The site on this bacterial antibiotic biosynthesis monooxygenase posed a mixed chemical problem: acidic side chains, a few basic ones and exposed phenylalanines lay close together across helices, loops and strands. An antibody Fv had to meet charged and nonpolar surfaces at once. All structures and effects described here were computed, and none was measured by experiment.

Target sequence: MVIQYVRYKIEKEDAEKFIAAHRKASEELDNSEVCLGHELTQCEEDPERFILRIEWSSVEDHMNGFRKSVQFRKVFEQIGFFLDAVEEMNHYHLTDIASRRAKGNDIPLSGV

Starting Fv: VH: EVQLLESGGDLIQPGGSLRLSCAASGVTSSDHRDSWVRQAPGKGLEWVSIIRTGGRTYYADSVKGRFTISRDNSKNTLYLQMHSLRAEDTAVYYCARYYRESQESVWGKGTTVTVSS VL: DIVMTQSPSFLSASVGDRVTITCRASQGISDNIAWYQQKPGKAPKLLIQAADYLQSGVPSRFSGSGSGTEFTLTISSLQPEDFATYYCQQSLRSLTTFGQGTKVEIK

The two are predicted to dock like this:
């Protein structure tokens, strides 16, 4: 698994359109078996800054699988317009340095 | 079909001013970004300026402070106001528009600016 | 700021040849690269954006690849209408720069 971070600088006048476009693109990401998760976050200190975090099964599956798929073309139709607002976009390998505090926010499945 | 047509290119002396216009016709969309790109005789393409959907503008360092990009959406027209023109500003000036919905770039035919004494 | 360096500057080829043009960015630009074709006396035409996204109506013999700092445009079987000058372009952070161009001529 690798994590792709895409850092955007989105003009405030475009922010609503950007979020709406990403919401539509997320439906196509959800249709891909090699996209293991995604999230779009907005910077608290600078509302013009966003980070898209996508978990891919591998760099190969992203670049040679998903990128050549119908799903990618549909994603690009929604968000390709904002490509020139990208500040950086790279794949990151997880180290063994990770931690998550359990909080009990999960909705328990009844009797399962 | 969308078409772009530039006008306002002329022969002018150094230090002069010109205003270029780019009229868009055909299918209109509110989501686009507009650019000026120039090409000196026998040379490559050089980006000049962009105005984005939200109206924010960016300029190449070579023209910053001398050129102003603007847009009148009611007339579907892009402008480039040029001041303090120099010999190195001599070029064919293209307008280009990138539409969000079609993912297409549309270019005009160009207008020629010649700066010489 | 970001310098785009094309190679070769000039290329002589025959109809049917495979042609490869390279473009190097002075810093990482992810996949934020486009390729244009320009014929004499004409405006540029967008062929490829986002490194490998082929524009509608562009023949499938055109393809693009690369990420980061190195990119290629490939014409798999050169046709008579493909003799032109080709430019790469980056637009990271809304600040555009073009490569110097590659002229493709008939051998």

Numbering runs sequentially along each chain and follows no antibody scheme. Binder residues are marked heavy or light, and unmarked residues belong to the target. Each trial was made from the baseline, the best design up to that point, and compared with it.

## Trial 1: CDR-L2

With light A50G and light A51I, predicted affinity rose. Light Gly50 kept the backbone hydrogen bond to Arg67 but lost the alanine's contact with Phe76, while light Ile51 just reached Arg67. Elsewhere, contacts shifted, and heavy Arg52 gained a salt bridge to Asp14. The local contacts did not explain the gain, and neither substitution could be credited alone. Both entered the baseline.

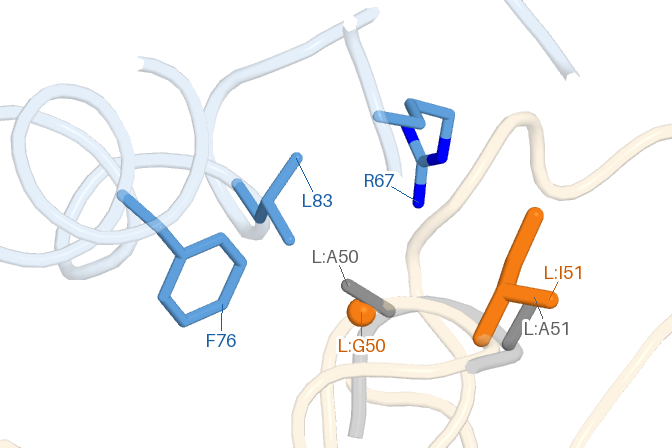
Light A50G and A51I near Arg67, Phe76 and Leu83, with old side chains gray, new ones orange and target residues blue. Dashes in these pictures mark polar contacts in a single prediction; the description keeps to bonds found in a majority of the models.

## Trial 2: CDR-H2, H3 and L1

Heavy T53F, heavy Y98P and light S30A left predicted binding about the same. Heavy Phe53 rested against Glu13, whereas the threonine had only grazed the target, but heavy Pro98 gave up most of the tyrosine's contact with Phe81. Light position 30 remained marginal. Gain and loss may have cancelled, and the baseline stood.

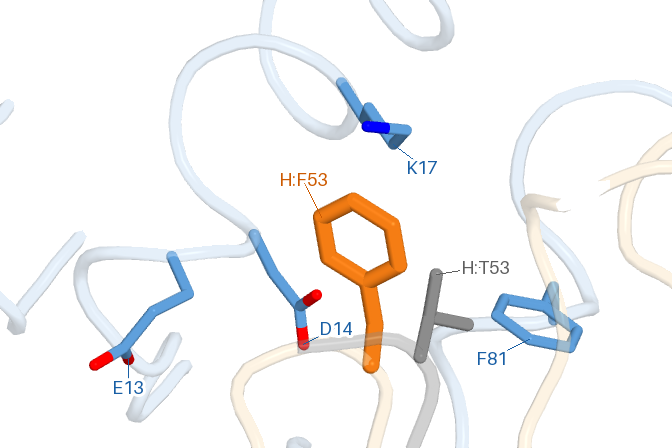
Heavy T53F beside Glu13, Asp14, Lys17 and Phe81.

## Trial 3: CDR-H2

Heavy R56Y was predicted to weaken binding greatly and was discarded. The arginine had formed salt bridges with Glu11, Glu13 and Glu48. The variant could not be placed reliably on the target, so its contacts were unknown, but a neutral ring probably could not replace a positive charge in this acidic cluster.

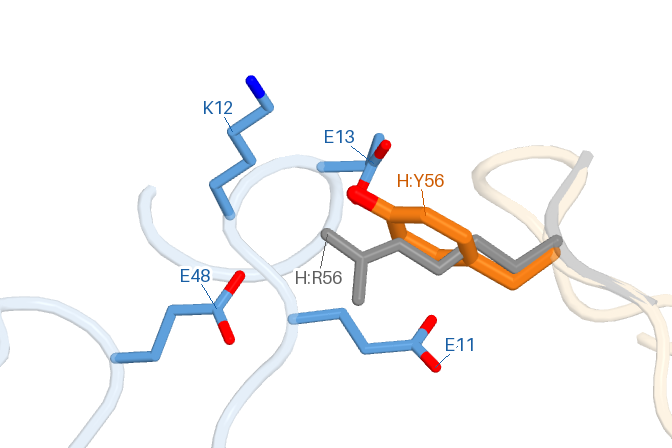
Heavy R56Y laid onto the earlier design's pose, near Glu11, Glu13 and Glu48.

## Trial 4: CDR-H1

Heavy R33K was predicted to improve binding. Lysine preserved the salt bridge to Asp84, the contact with Phe81 and the hydrogen bond to that residue's backbone, and it added packing against Asp84. Its slimmer tip may have fitted better while supplying the same charge. Farther away, light Tyr53 reached Phe72 and light Leu92 reached Val86, while CDR-H2 traded some polar contacts. The lysine was carried forward.

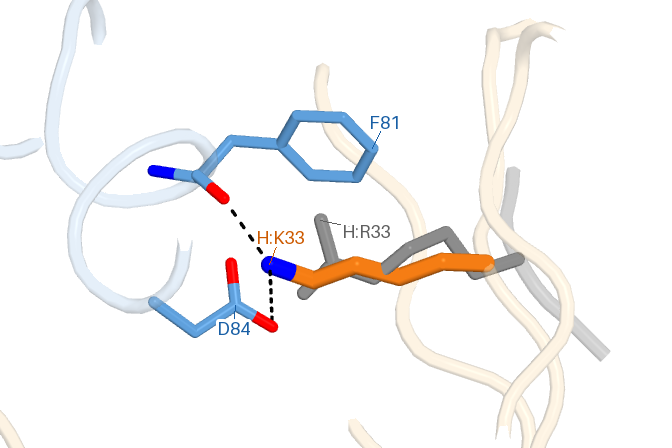
Heavy R33K with Phe81 and Asp84.

## Trial 5: CDR-H3 and L1

The predicted effect of heavy R100A, heavy Q103L and light S30G was positive. Heavy Leu103 lost the glutamine's hydrogen bond to the Glu77 backbone but lay against Phe76 and Phe81 as well as Glu77. Heavy Ala100 kept Phe81 and released Phe82, and light Gly30 lost its hydrogen bond and most contact with Met89. Nonpolar cover for the aromatic patch was a plausible cause, although the leucine was never tested alone. All three joined the baseline.

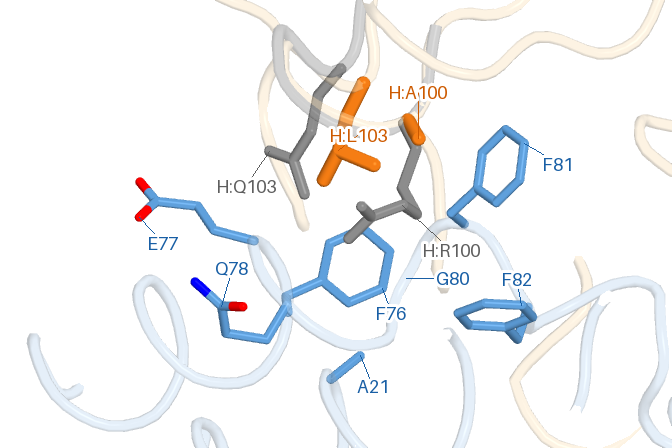
Heavy Q103L and R100A around Phe76, Glu77, Phe81 and Phe82.

## Trial 6: CDR-H2, H3 and L1

With heavy G54K, heavy Y98F and light D31N, predicted affinity held steady. Heavy Lys54 spread over Glu11, Glu13 and Asp14 but approached the like charge of Lys17, and heavy Arg56 lost its bridge to Glu11. Heavy Phe98 still met Phe81, while light Asn31 lost the salt bridge to Arg67. The new contacts may have only offset these costs, and nothing was kept.

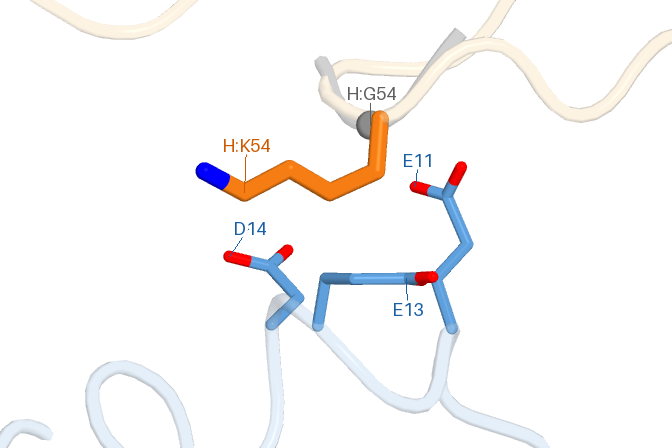
Heavy G54K next to Glu11, Glu13 and Asp14.

## Trial 7: CDR-L2 and L3

Light D52E and light S91R were predicted to impair binding and were dropped. The glutamate still paired with Arg67, and light position 91 still only brushed Asp84. Among other shifts, light Arg93 lost its hydrogen bond to the Glu87 backbone. The longer side chains may have disturbed their neighbours, but their own contacts gave no explanation.

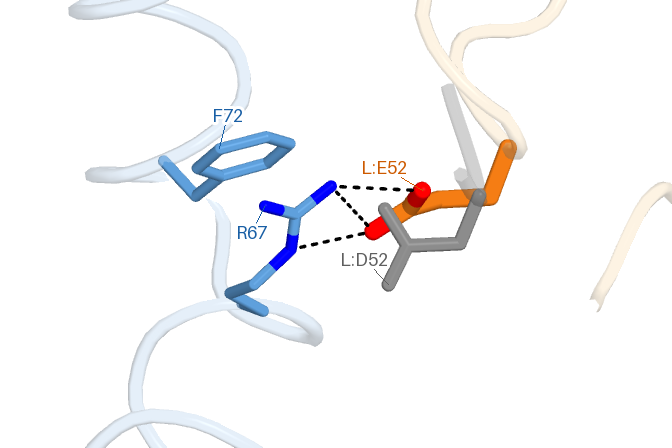
Light D52E with Arg67 and Phe72.

## Trial 8: CDR-L1 and L3

Light N32S with light S94N had a neutral predicted effect. Light Ser32 kept the hydrogen bond to the Leu83 backbone, though not the packing. Light Asn94 retained its main-chain pairing with Asp84 but lost the serine's additional bond there. The surviving hydrogen bonds apparently sufficed, and the baseline was unchanged.

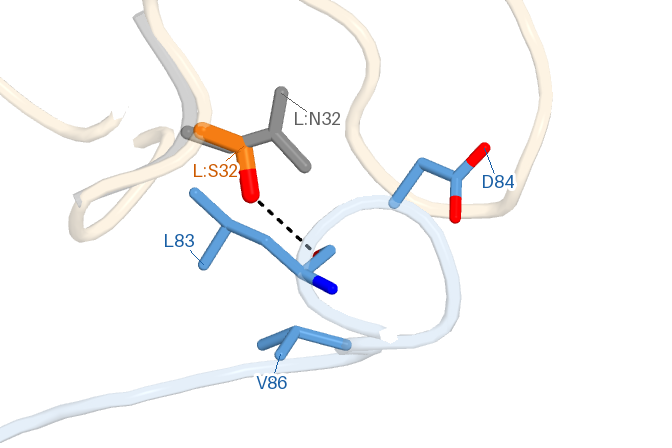
Light N32S near Leu83, Asp84 and Val86.

## Trial 9: CDR-H3

Heavy Y99S made no appreciable difference to predicted affinity and was not adopted. Tyrosine and serine both merely skimmed Phe81, suggesting that the ring contributed little to the interface.

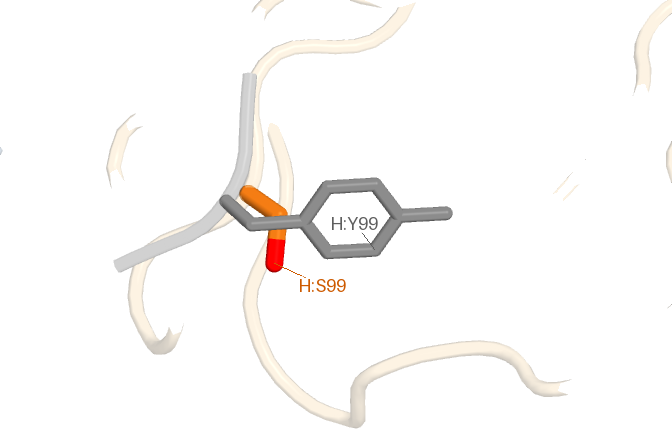
Heavy Y99S, with no target residue close enough to draw.

## Trial 10: CDR-H3 and L1

After heavy Y99F, light D31N and light N32R, predicted affinity fell. Light Asn31 stayed against Met89 but lost the salt bridge to Arg67. Light Arg32 reproduced the asparagine's contacts with Leu83, and heavy Phe99 remained peripheral. The missing bridge may have mattered, although light D31N had been tolerated in different company in trial 6. Added bulk and charge at light position 32 were another possible cost. All three were set aside.

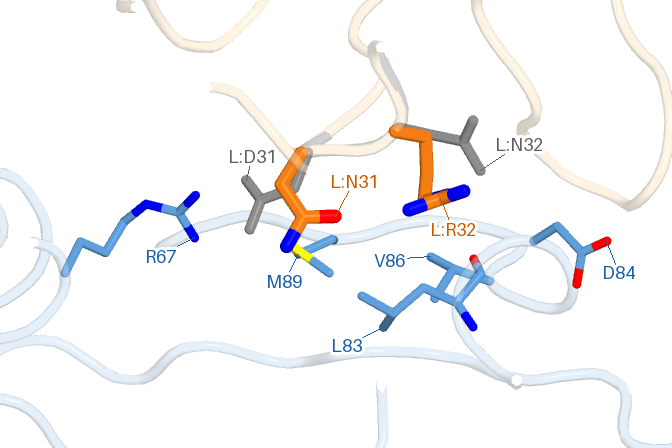
Light N32R and D31N near Arg67, Leu83, Asp84 and Met89.

## Trial 11: CDR-H3 and L2

Heavy Y98R and light L54Y left predicted affinity essentially unchanged, and neither was kept. Heavy Arg98 lay against Phe81 as the tyrosine had, suggesting that a long side chain could stand in for a ring. Light Tyr54 lost only a faint contact with Arg73.

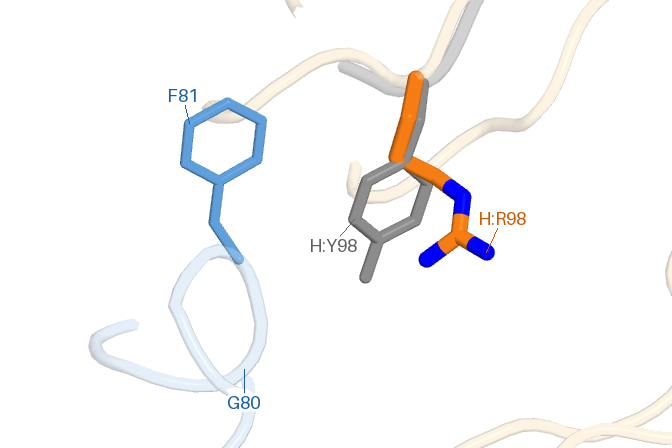
Heavy Y98R beside Gly80 and Phe81.

## Trial 12: CDR-L3

For light R93G, the predicted effect was neutral. Removing the side chain cost the packing against Glu87 and the hydrogen bond to its backbone, but the main-chain bonds to Asp84 and Val86 survived. This position therefore seemed to work chiefly through its backbone. The baseline retained arginine.

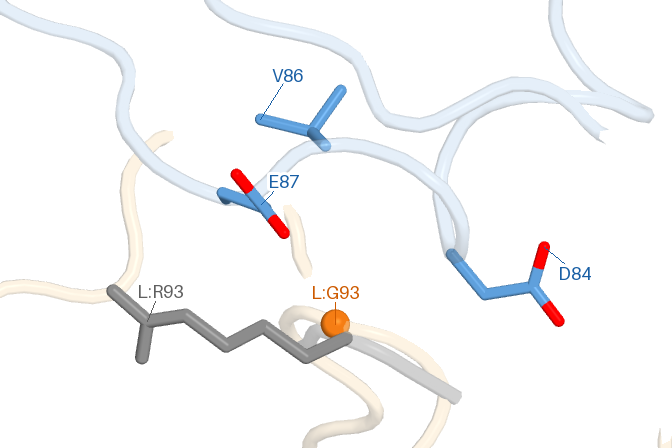
Light R93G alongside Asp84, Val86 and Glu87.

## Trial 13: CDR-H2

Heavy G55Y and heavy Y58F were predicted neither to strengthen nor to weaken binding. Heavy Tyr55 only grazed Glu11, as the glycine had, and heavy position 58 made no consistent contact before or after. Both probably lay too near the rim to matter, and neither substitution went forward.

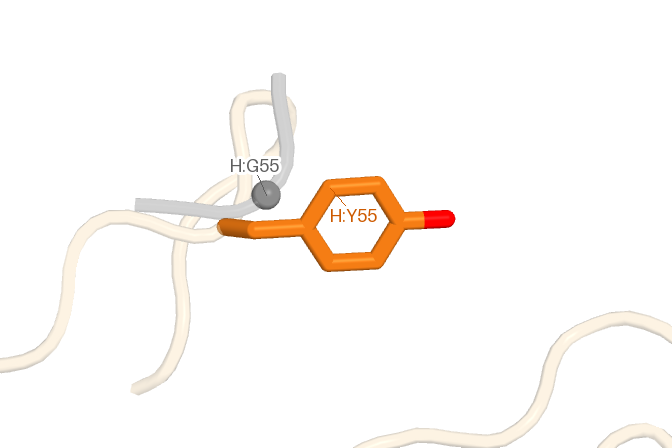
Heavy G55Y, with no target residue near enough to show.

## Trial 14: CDR-H2

Heavy G55T left predicted binding level with the baseline and was not adopted. The slight contact with Glu11 disappeared, as did the packing of heavy Lys33 against Asp84. Having accepted both a ring and a branched side chain, this position appeared to need no glycine.

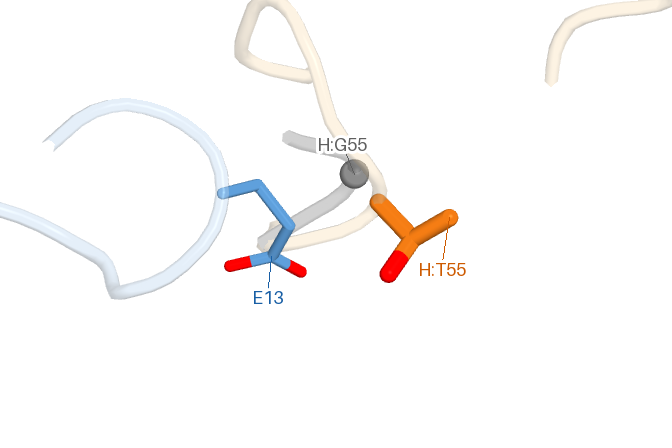
Heavy G55T near Glu13.

## Trial 15: CDR-L2 and L3

The predicted effect of light D52Q with light R93H was negative, and both were dropped. Light Gln52 exchanged the salt bridge to Arg67 for hydrogen bonds and packing. Light His93 kept its main-chain bond to Asp84 but lost the bonds to Val86 and Glu87, and light Ser94 lost one to Asp84. Since glycine had been tolerated at light position 93, the missing arginine was an unlikely cause. The lost charge pair or the loosened backbone pairing seemed more plausible.

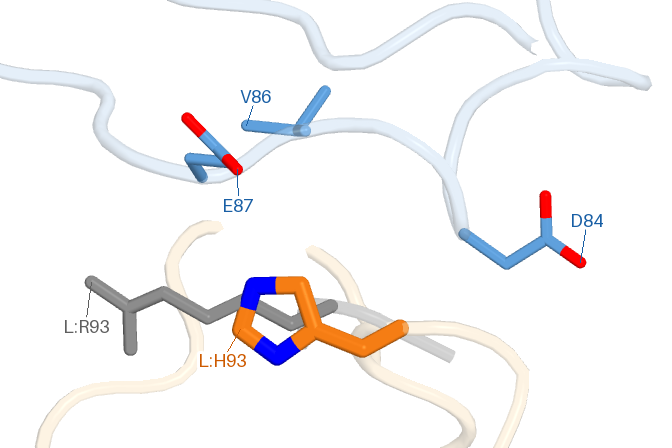
Light R93H with Asp84, Val86 and Glu87.

## Trial 16: CDR-H1, H2 and L3

Heavy D31T, heavy R56P and light S94E were predicted to impair binding severely and were discarded. No dependable model of the complex emerged. In the baseline, heavy Asp31 had paired with Lys17, heavy Arg56 with Glu11 and Glu48, and light Ser94 had hydrogen-bonded to the Asp84 backbone. The variant thus removed two charged partners and introduced an acid at a position facing Asp84. Losing heavy Arg56 may have been enough, as trial 3 suggested, but the effects could not be separated.

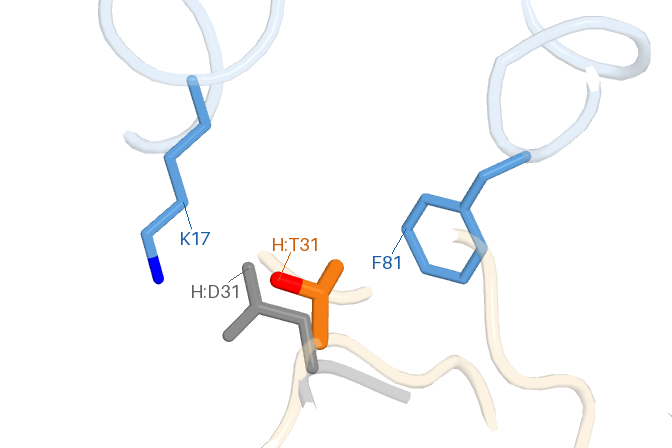
Heavy D31T laid onto the earlier design's pose, beside Lys17 and Phe81.

## Trial 17: CDR-L2 and L3

With light I51K, light Y53K and light S94T, predicted affinity fell sharply, and the baseline stood. The variant's placement was too uncertain to assign contacts. Light Tyr53 had rested on Arg73 and Phe76, and light Ile51 had brushed Met63 and Arg67. The lysines probably brought repulsion to this basic region while removing aromatic packing. Threonine might also have disturbed the bonds from light position 94 to Asp84.

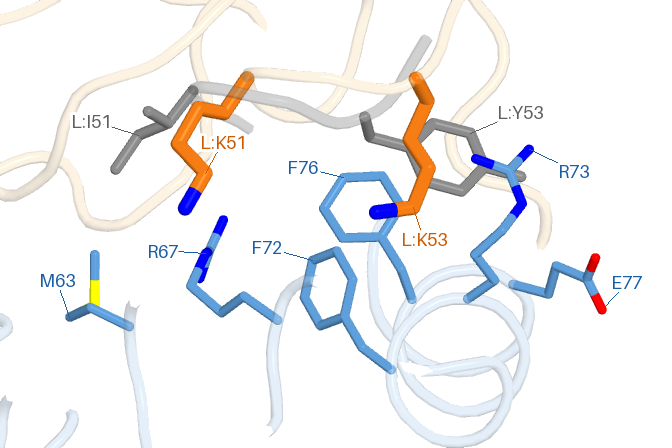
Light Y53K and I51K laid onto the earlier design's pose, near Met63, Arg67, Arg73 and Phe76.

## The final design

The best design was the one from trial 5, carrying heavy R33K, R100A and Q103L and light S30G, A50G and A51I. Its predicted binding was far stronger than that of the starting Fv, and its interface was modelled with confidence.

Final Fv: VH: EVQLLESGGDLIQPGGSLRLSCAASGVTSSDHKDSWVRQAPGKGLEWVSIIRTGGRTYYADSVKGRFTISRDNSKNTLYLQMHSLRAEDTAVYYCARYYAESLESVWGKGTTVTVSS VL: DIVMTQSPSFLSASVGDRVTITCRASQGIGDNIAWYQQKPGKAPKLLIQGIDYLQSGVPSRFSGSGSGTEFTLTISSLQPEDFATYYCQQSLRSLTTFGQGTKVEIK

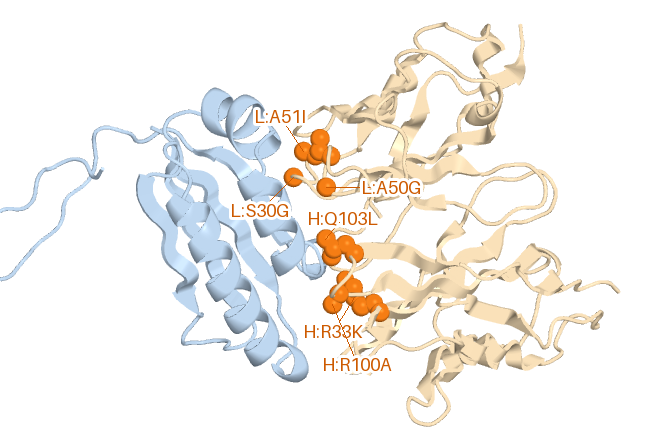
The whole final complex, with the target pale blue, the binder pale orange and side chains that differ from the start as orange spheres.

## What the predictions favored

The predictions favored matching charge region by region. On the acidic side, heavy Arg56 paired with Glu11 and Glu48, and both variants lacking it fared far worse. Heavy Arg52, never varied, bridged Glu11 and Asp84, and lysine was preferred to arginine at heavy position 33, opposite Asp84. The target's basic residues were met by acids: heavy Asp31 at Lys17, and light Asp31 and light Asp52 at Arg67.

Over Phe76 and Phe81, the favored design placed nonpolar or aromatic side chains, notably heavy Leu103 and light Tyr53, while heavy position 98 was permissive. From Leu83 to Val86, hydrogen bonds from light positions 32, 93 and 94 to the target's backbone seemed to count for more than side-chain packing.

The predictions argued against removing heavy Arg56 and, on evidence from combined substitutions only, against replacing light Asp52 or placing lysines near Arg67 and Arg73. The changes tried at peripheral heavy positions 55, 58 and 99 offered no predicted gain.